The target is the protein export chaperone SecB from Paenibacillus.

Target sequence: MNYDEVANEVFFKDGSLRDIYILDTDIQIWAIIFEYLESNEINYRVTIDGLITKIRDIAELLRIKREASIGVTIEYNEIDICGYLYEGSVIEFDISPIQIDSEKKIDVLMNLLKDLSRKLNKTIIITPEMTMEEVLVRVEP

Starting minibinder sequence: MHPLMKIAKSYFAKARTKHKVYKVLSAMERRIKHSDYSDEVKQKLSEELDEKFEKALAIVLANN

This is the structural model for those sequences.
Amino acid sequence: MNYDEVANEVFFKDGSLRDIYILDTDIQIWAIIFEYLESNEINYRVTIDGLITKIRDIAELLRIKREASIGVTIEYNEIDICGYLYEGSVIEFDISPIQIDSEKKIDVLMNLLKDLSRKLNKTIIITPEMTMEEVLVRVEP
Amino acid sequence: MHPLMKIAKSYFAKARTKHKVYKVLSAMERRIKHSDYSDEVKQKLSEELDEKFEKALAIVLANN
């Protein structure tokens, strides 16, 4: 798919987000993701109910007893990749197409997803907002 | 009901876990922020959204 097709078919600007799912995972894969981000000097932050934390141990994060929401925001080439750390069979992020405003931005995002897919040996999909069954892009290891 | 609040209501009704409730909140906040509505309308939508979020969160927490 050429860049114009990707921009119009994947990152179209309709006011909604795009979801990114890493398939066939569990919550412990987040430890590998943290290591990957740190090893590549990619800025990110972890939040508990919107408050920044330095906690990175998955078991410690899960022991928070206040019904907290744990977020992981990756800042990559002026793209905010917002992740949600929870028990499940997928790892979930989203992005806003408003930030994907050039061919370079598409390239850096897609290259990050390809590298992560290979590192984890997991399929990554991009979908419309909250529509996991509609695959816009499939990234294989 | 404002169209964005109809979407929010529908999404919150499907949110059965804490993380899904927060996901809906975040997604709707960004839709409001990126809309062409006036600041006054955005503020009213944000207030309505907060009310729907609090109700949805309470329901999910009560079921856990």

All structures and outcomes here are computed predictions, and none has been tested by experiment.

The first variant carries H19->Y, on binder helix 2. Against the template (the best design so far, here the starting one), it ties on predicted affinity. Histidine and tyrosine both rest against target Y86, so the larger ring appears to add nothing. The template keeps H19.

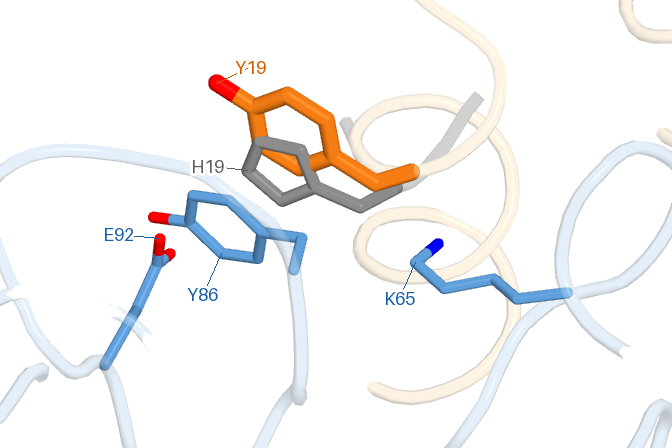
H19->Y near target K65, Y86 and E92, with the old side chain in gray, the new one in orange and target residues in blue. Each close-up shows one of several predicted models, with close polar atoms joined by dashes; a bond that most other predictions lack is treated as absent in the text.

With A27->R, R30->W and H34->S, all on helix 2, predicted binding comes out weaker than for the template. In the template, A27 grazes target L17, E129 and M130, and H34 leans on target I98. Binder R30 lies against target L17 and C82, hydrogen-bonds to Y84 and forms a salt bridge with D94. The variant has no reliable placement, so the lost salt bridge and crowding at position 27 are only possible causes.

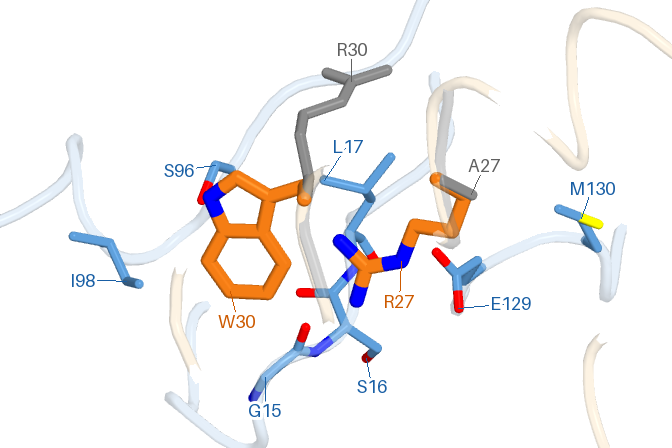
A27->R and R30->W overlaid on the template's pose, near target L17, I98, E129 and M130.

A single mutation is made on helix 2: S26->I. The predicted outcome for binding is a decline. Serine only brushes target Y84, and where isoleucine would sit is uncertain. Its branching close to the backbone may fit poorly here.

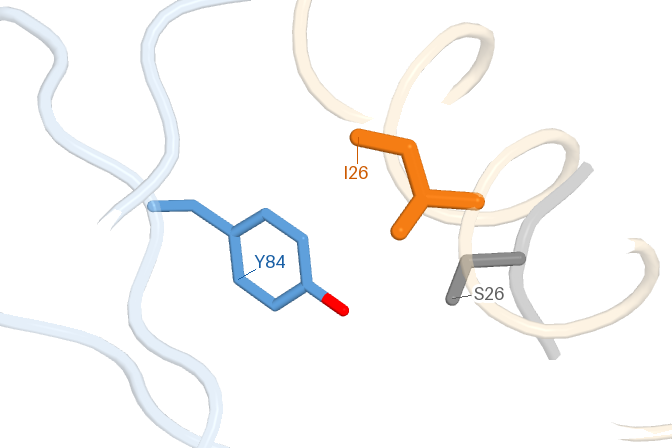
S26->I beside target Y84.

Against the template, the variant with K18->S, Y22->N and A27->E loses on predicted affinity. Binder K18, early in helix 2, contacts target E67 and A68 and hydrogen-bonds to the E67 backbone, while binder Y22 rests on target S69. No dependable complex emerges for the variant. The shorter side chains may fall short of this loop, and a glutamate at 27 could repel target E129.

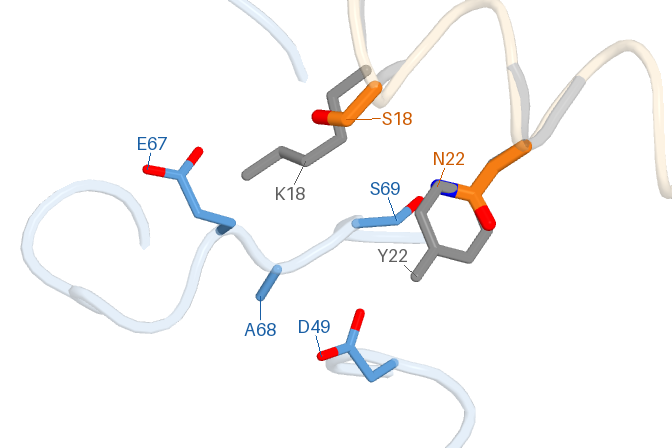
K18->S and Y22->N overlaid on the template's pose, near target D49, E67, A68 and S69.

With Y11->F, K18->Q and R30->V, modelled binding is weaker than for the template. Binder Y11, on helix 1, touches target M130, a contact phenylalanine could in principle keep. The other two mutations remove positive charges, and valine cannot replace the salt bridge from R30 to target D94. The variant's pose is unresolved, and the three effects cannot be separated.

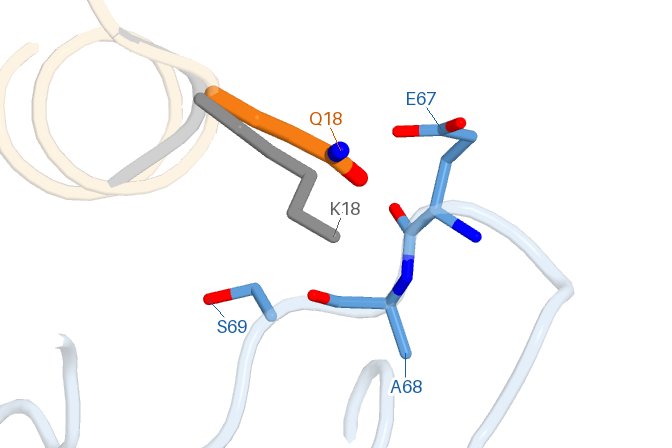
K18->Q overlaid on the template's pose, near target E67, A68 and S69.

Two neighbours on helix 2 are mutated, K23->V and V24->N, and predicted binding declines. Binder K23 forms salt bridges with D19, E92 and D94, an acidic cluster on the target's strands, and also lies against target Y84 and M130. Binder V24 touches the same methionine. The new contacts are uncertain, but valine offers the acids no polar partner, and asparagine is probably a poorer match for methionine.

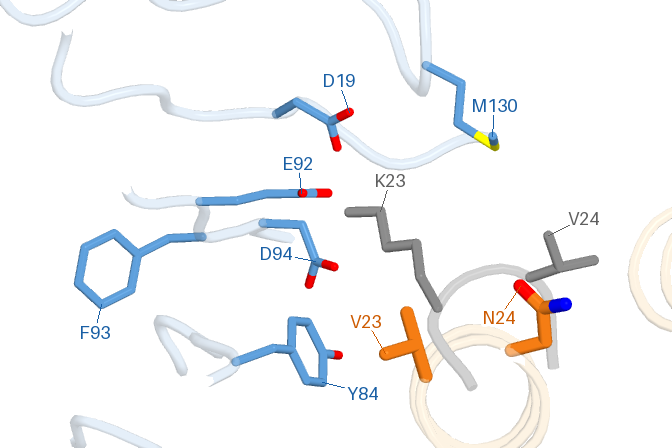
K23->V and V24->N near target D19, Y84, E92, D94 and M130.

The variant with H19->Y, A27->M and R31->I loses to the template on computed affinity. Binder R31, on helix 2, lies along target G15 and S16 and pairs with E129. The variant cannot be placed with confidence. Since H19->Y is neutral alone, suspicion falls on the lost charge at 31 or the added bulk at 27.

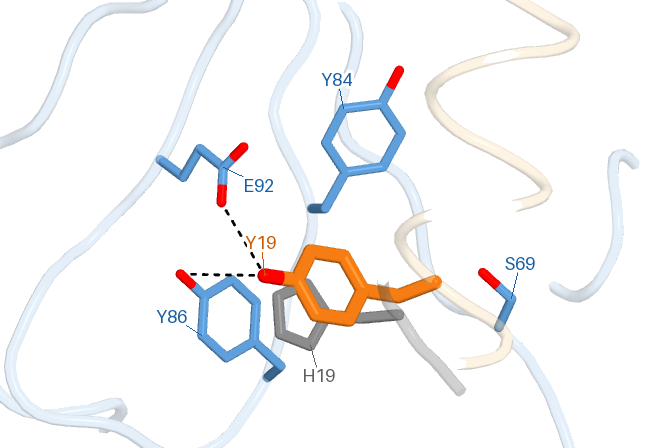
H19->Y near target S69, Y84, Y86 and E92.

With K23->L, R31->M and L61->V, binding is predicted to be weaker than for the template. Binder K23 and R31 supply salt bridges to the target's acidic cluster and E129, and L61 reaches from helix 3 to target E67. Replacing two cations with hydrophobic side chains plausibly leaves those acids unpaired, though there is no trustworthy pose to confirm it.

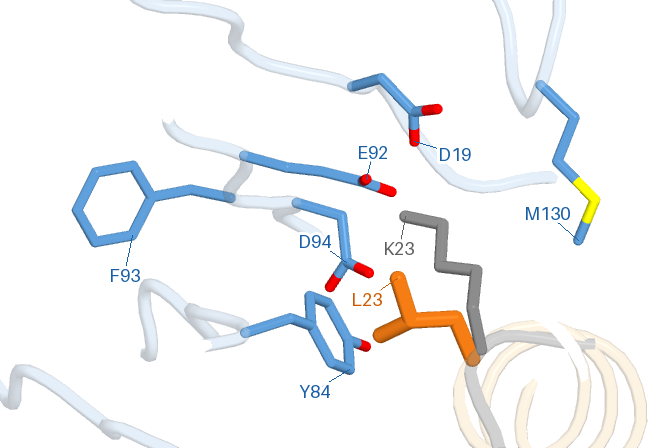
K23->L overlaid on the template's pose, near target D19, Y84, E92, D94 and M130.

The binder next receives R30->M and H34->E. The computed outcome is a decline in binding. Methionine might mimic the arginine's contact with target L17 and C82, but not its bonds to Y84 and D94. Glutamate is an unlikely partner for hydrophobic target I98, which H34 touches. Both readings are inferences, as the variant's position is uncertain.

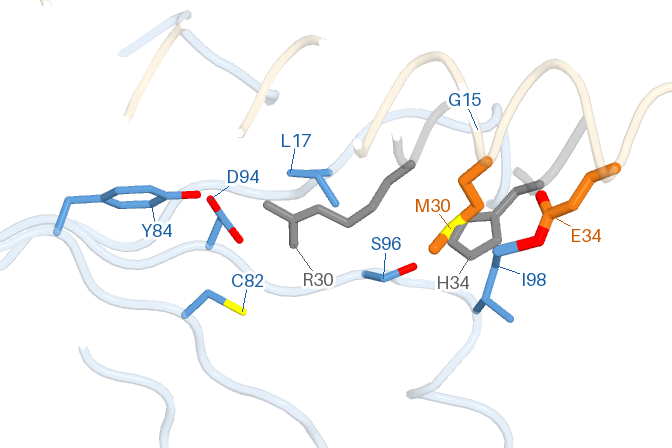
R30->M and H34->E near target L17, C82, Y84, D94 and I98.

Against the template, still the starting design, the K23->Y variant wins on predicted affinity. Tyrosine gives up the lysine's salt bridges, but spreads over target L17, D19, Y84, D94 and M130 and hydrogen-bonds to D19. It seems to compensate by combining a broad ring with a polar tip for the acids, which valine and leucine lack. This variant becomes the template.

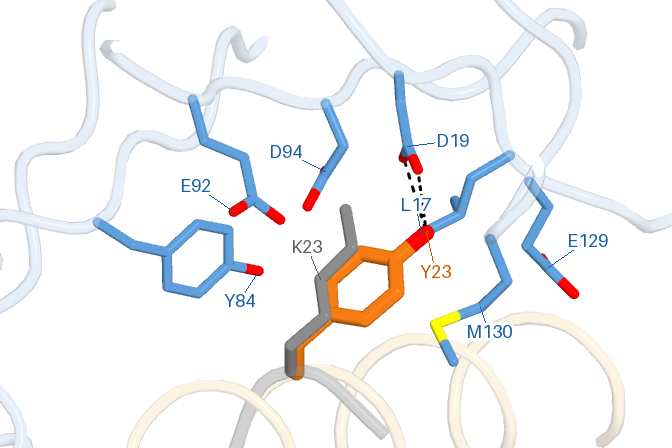
K23->Y among target L17, D19, Y84, E92, D94 and M130.

With K18->T and H19->K, predicted binding comes out far weaker than for the template. There, binder K18 holds the backbone of target E67, while H19 touches target Y86 and now hydrogen-bonds to E92. Both hydrogen bonds may be lost, but without a credible pose the size of the drop is unexplained. Neither mutation is kept.

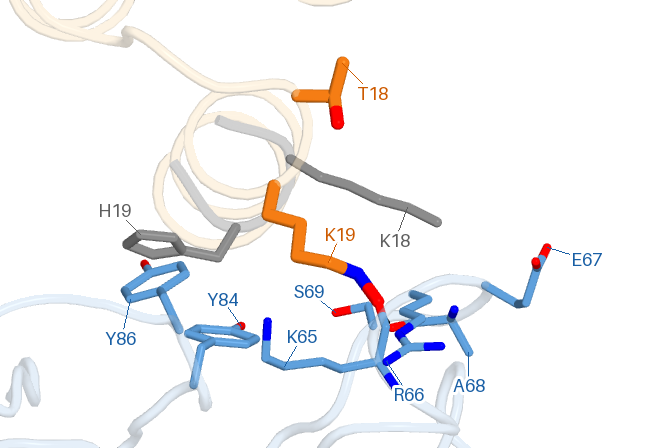
K18->T and H19->K near target E67, A68, Y84 and Y86.

One mutation is made late in helix 2: H34->F. The predicted outcome for binding is an improvement. Histidine reaches only target I98, whereas phenylalanine covers S96, I98 and Q99, suggesting that this patch suits a larger, nonpolar ring. Elsewhere, binder S26 gains packing and a hydrogen bond with target Y84, binder Y23 shifts from target L17 and D94 toward E92, and binder K20 loses its salt bridge with E92. F34 is carried forward.

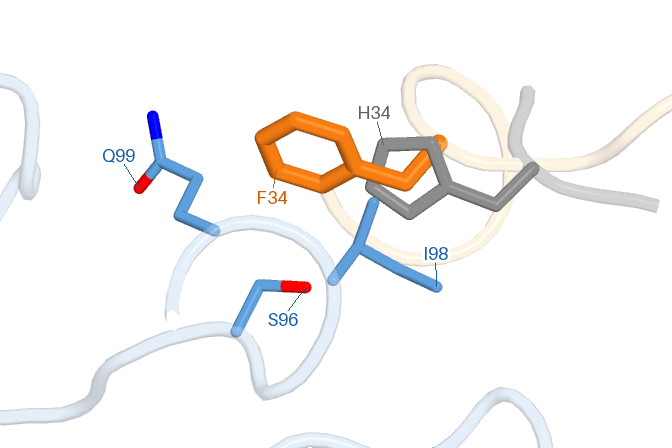
H34->F beside target S96, I98 and Q99.

Against the template, the variant with H19->K and Y23->K wins on modelled affinity. In the template, Y23 rests on target Y84, E92 and M130, with no hydrogen bond to D19. The restored lysine forms salt bridges with target D19 and E92 and hydrogen-bonds to Y21. Binder K19 keeps the contact with target Y86 but loses the histidine's bond to E92. The better residue at 23 may thus depend on the surrounding sequence, although neither mutation is isolated here. Both enter the template.

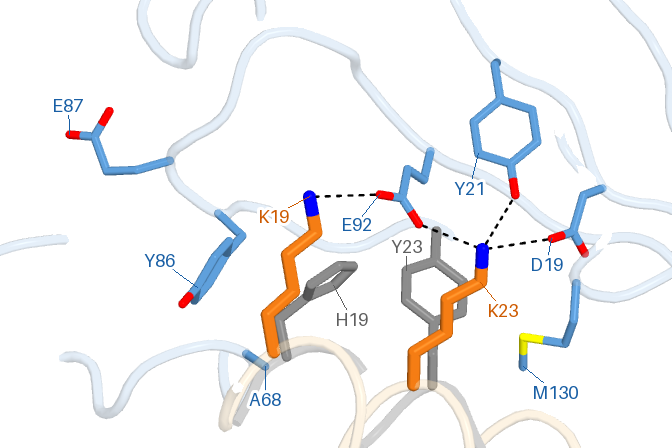
Y23->K and H19->K near target D19, Y21, Y86, E92 and M130.

With Y22->N and F34->L, computed binding is far weaker than for the template. Binder N22 touches target S69, where Y22 had only skimmed E67. Leucine hardly reaches target S96 and I98 and loses Q99. Binder S26 also loses its hydrogen bond to target Y84, and new contacts from binder K20 to target E92 and from binder R31 to target E129 do not make up the difference. The missing ring at 34 is a likely cause, but is not tested alone.

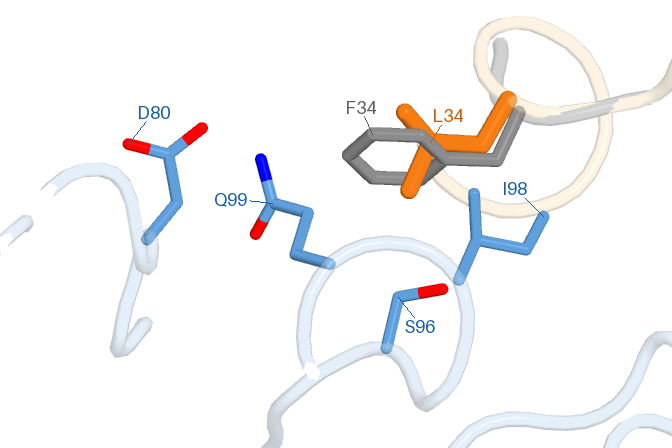
F34->L near target D80, S96, I98 and Q99.

The mutation K23->T is made alone, and predicted binding declines. Threonine retains only the contact with target M130, giving up the salt bridges to D19 and E92, the hydrogen bond to Y21 and the packing against Y84. It appears too short to reach the acids. A new salt bridge between binder K33 and target D80 does not compensate, and the template keeps K23.

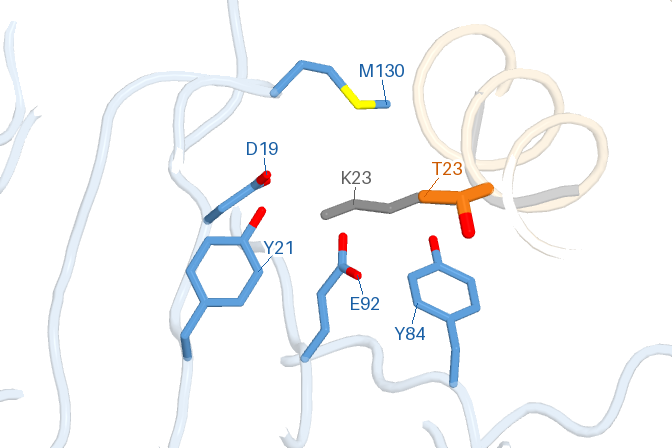
K23->T near target D19, Y21, Y84, E92 and M130.

Against the template, the variant with R30->E and F34->Y loses heavily on predicted affinity. Binder R30 here contacts target L17 and C82, hydrogen-bonds to the D80 backbone and pairs with D94. Glutamate would face that aspartate with a like charge, and tyrosine would add a hydroxyl where F34 meets target S96, I98 and Q99. Repulsion is a reasonable guess, but the variant yields no reliable pose.

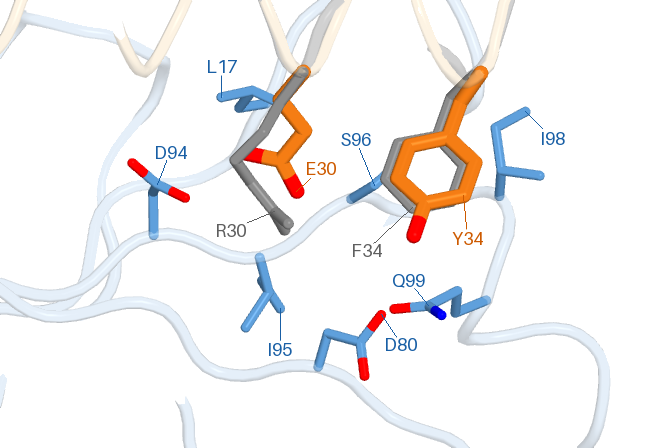
R30->E and F34->Y overlaid on the template's pose, near target L17, D80, D94, S96, I98 and Q99.

With K6->E, K19->H and S26->Y, predicted binding comes out stronger than for the template. Position 6, on helix 1, makes no lasting target contact with either residue. The restored H19 keeps target Y86, adds Y84 and regains the hydrogen bond to E92. Binder Y26 loses the serine's hydrogen bond but still lies against target Y84, and binder R31 shifts its packing from target G15 to L17. More aromatic contact around Y84 may explain the gain, though no single mutation can be credited. All three are kept.

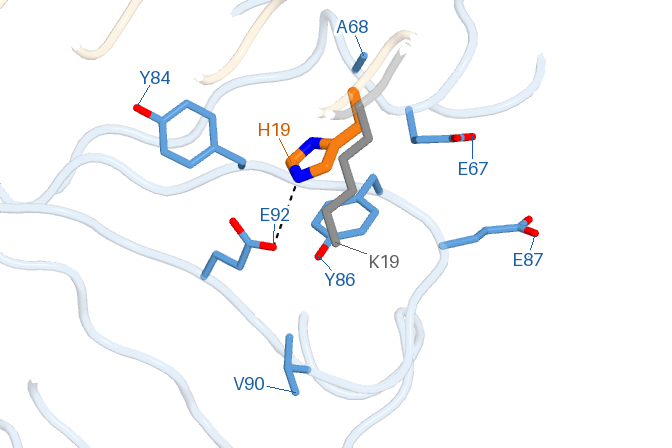
K19->H near target Y84, Y86 and E92.

This last variant is the best overall. It differs from the start by K6->E, S26->Y and H34->F, has a confidently modelled interface, and is predicted to bind far better.

Final sequence: MHPLMEIAKSYFAKARTKHKVYKVLYAMERRIKFSDYSDEVKQKLSEELDEKFEKALAIVLANN

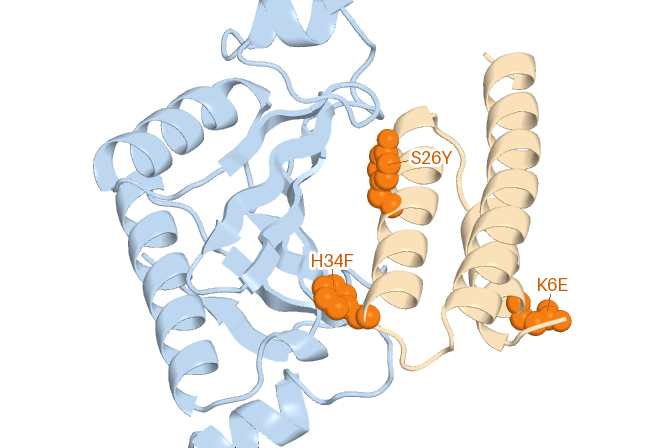
The whole final complex, with the target in pale blue, the binder in pale orange and the side chains that differ from the start as orange spheres.

The predictions favor a binder whose helix 2 offers long cations to the target's acids and rings to the surfaces beside them. Binder R30 pairs with target D94, and binder R31 with target E129. Position 23 needs reach and a polar tip for target D19 and its neighbours, which lysine or tyrosine can supply depending on context. Phenylalanine at 34, against target S96, I98 and Q99, is the one retained mutation with a benefit shown on its own. Binder H19 and Y26 both meet target Y84. Around these, binder K18 and Y22 contact the target loop at R66, A68 and S69, and binder Y11 meets target E129 and M130.

The predictions disfavor threonine at 23 and isoleucine at 26, each tested alone. On the weaker evidence of combined mutations, they also disfavor aliphatic residues at 23, replacing K18, R30 or R31, enlarging A27, and exchanging F34 for leucine or tyrosine.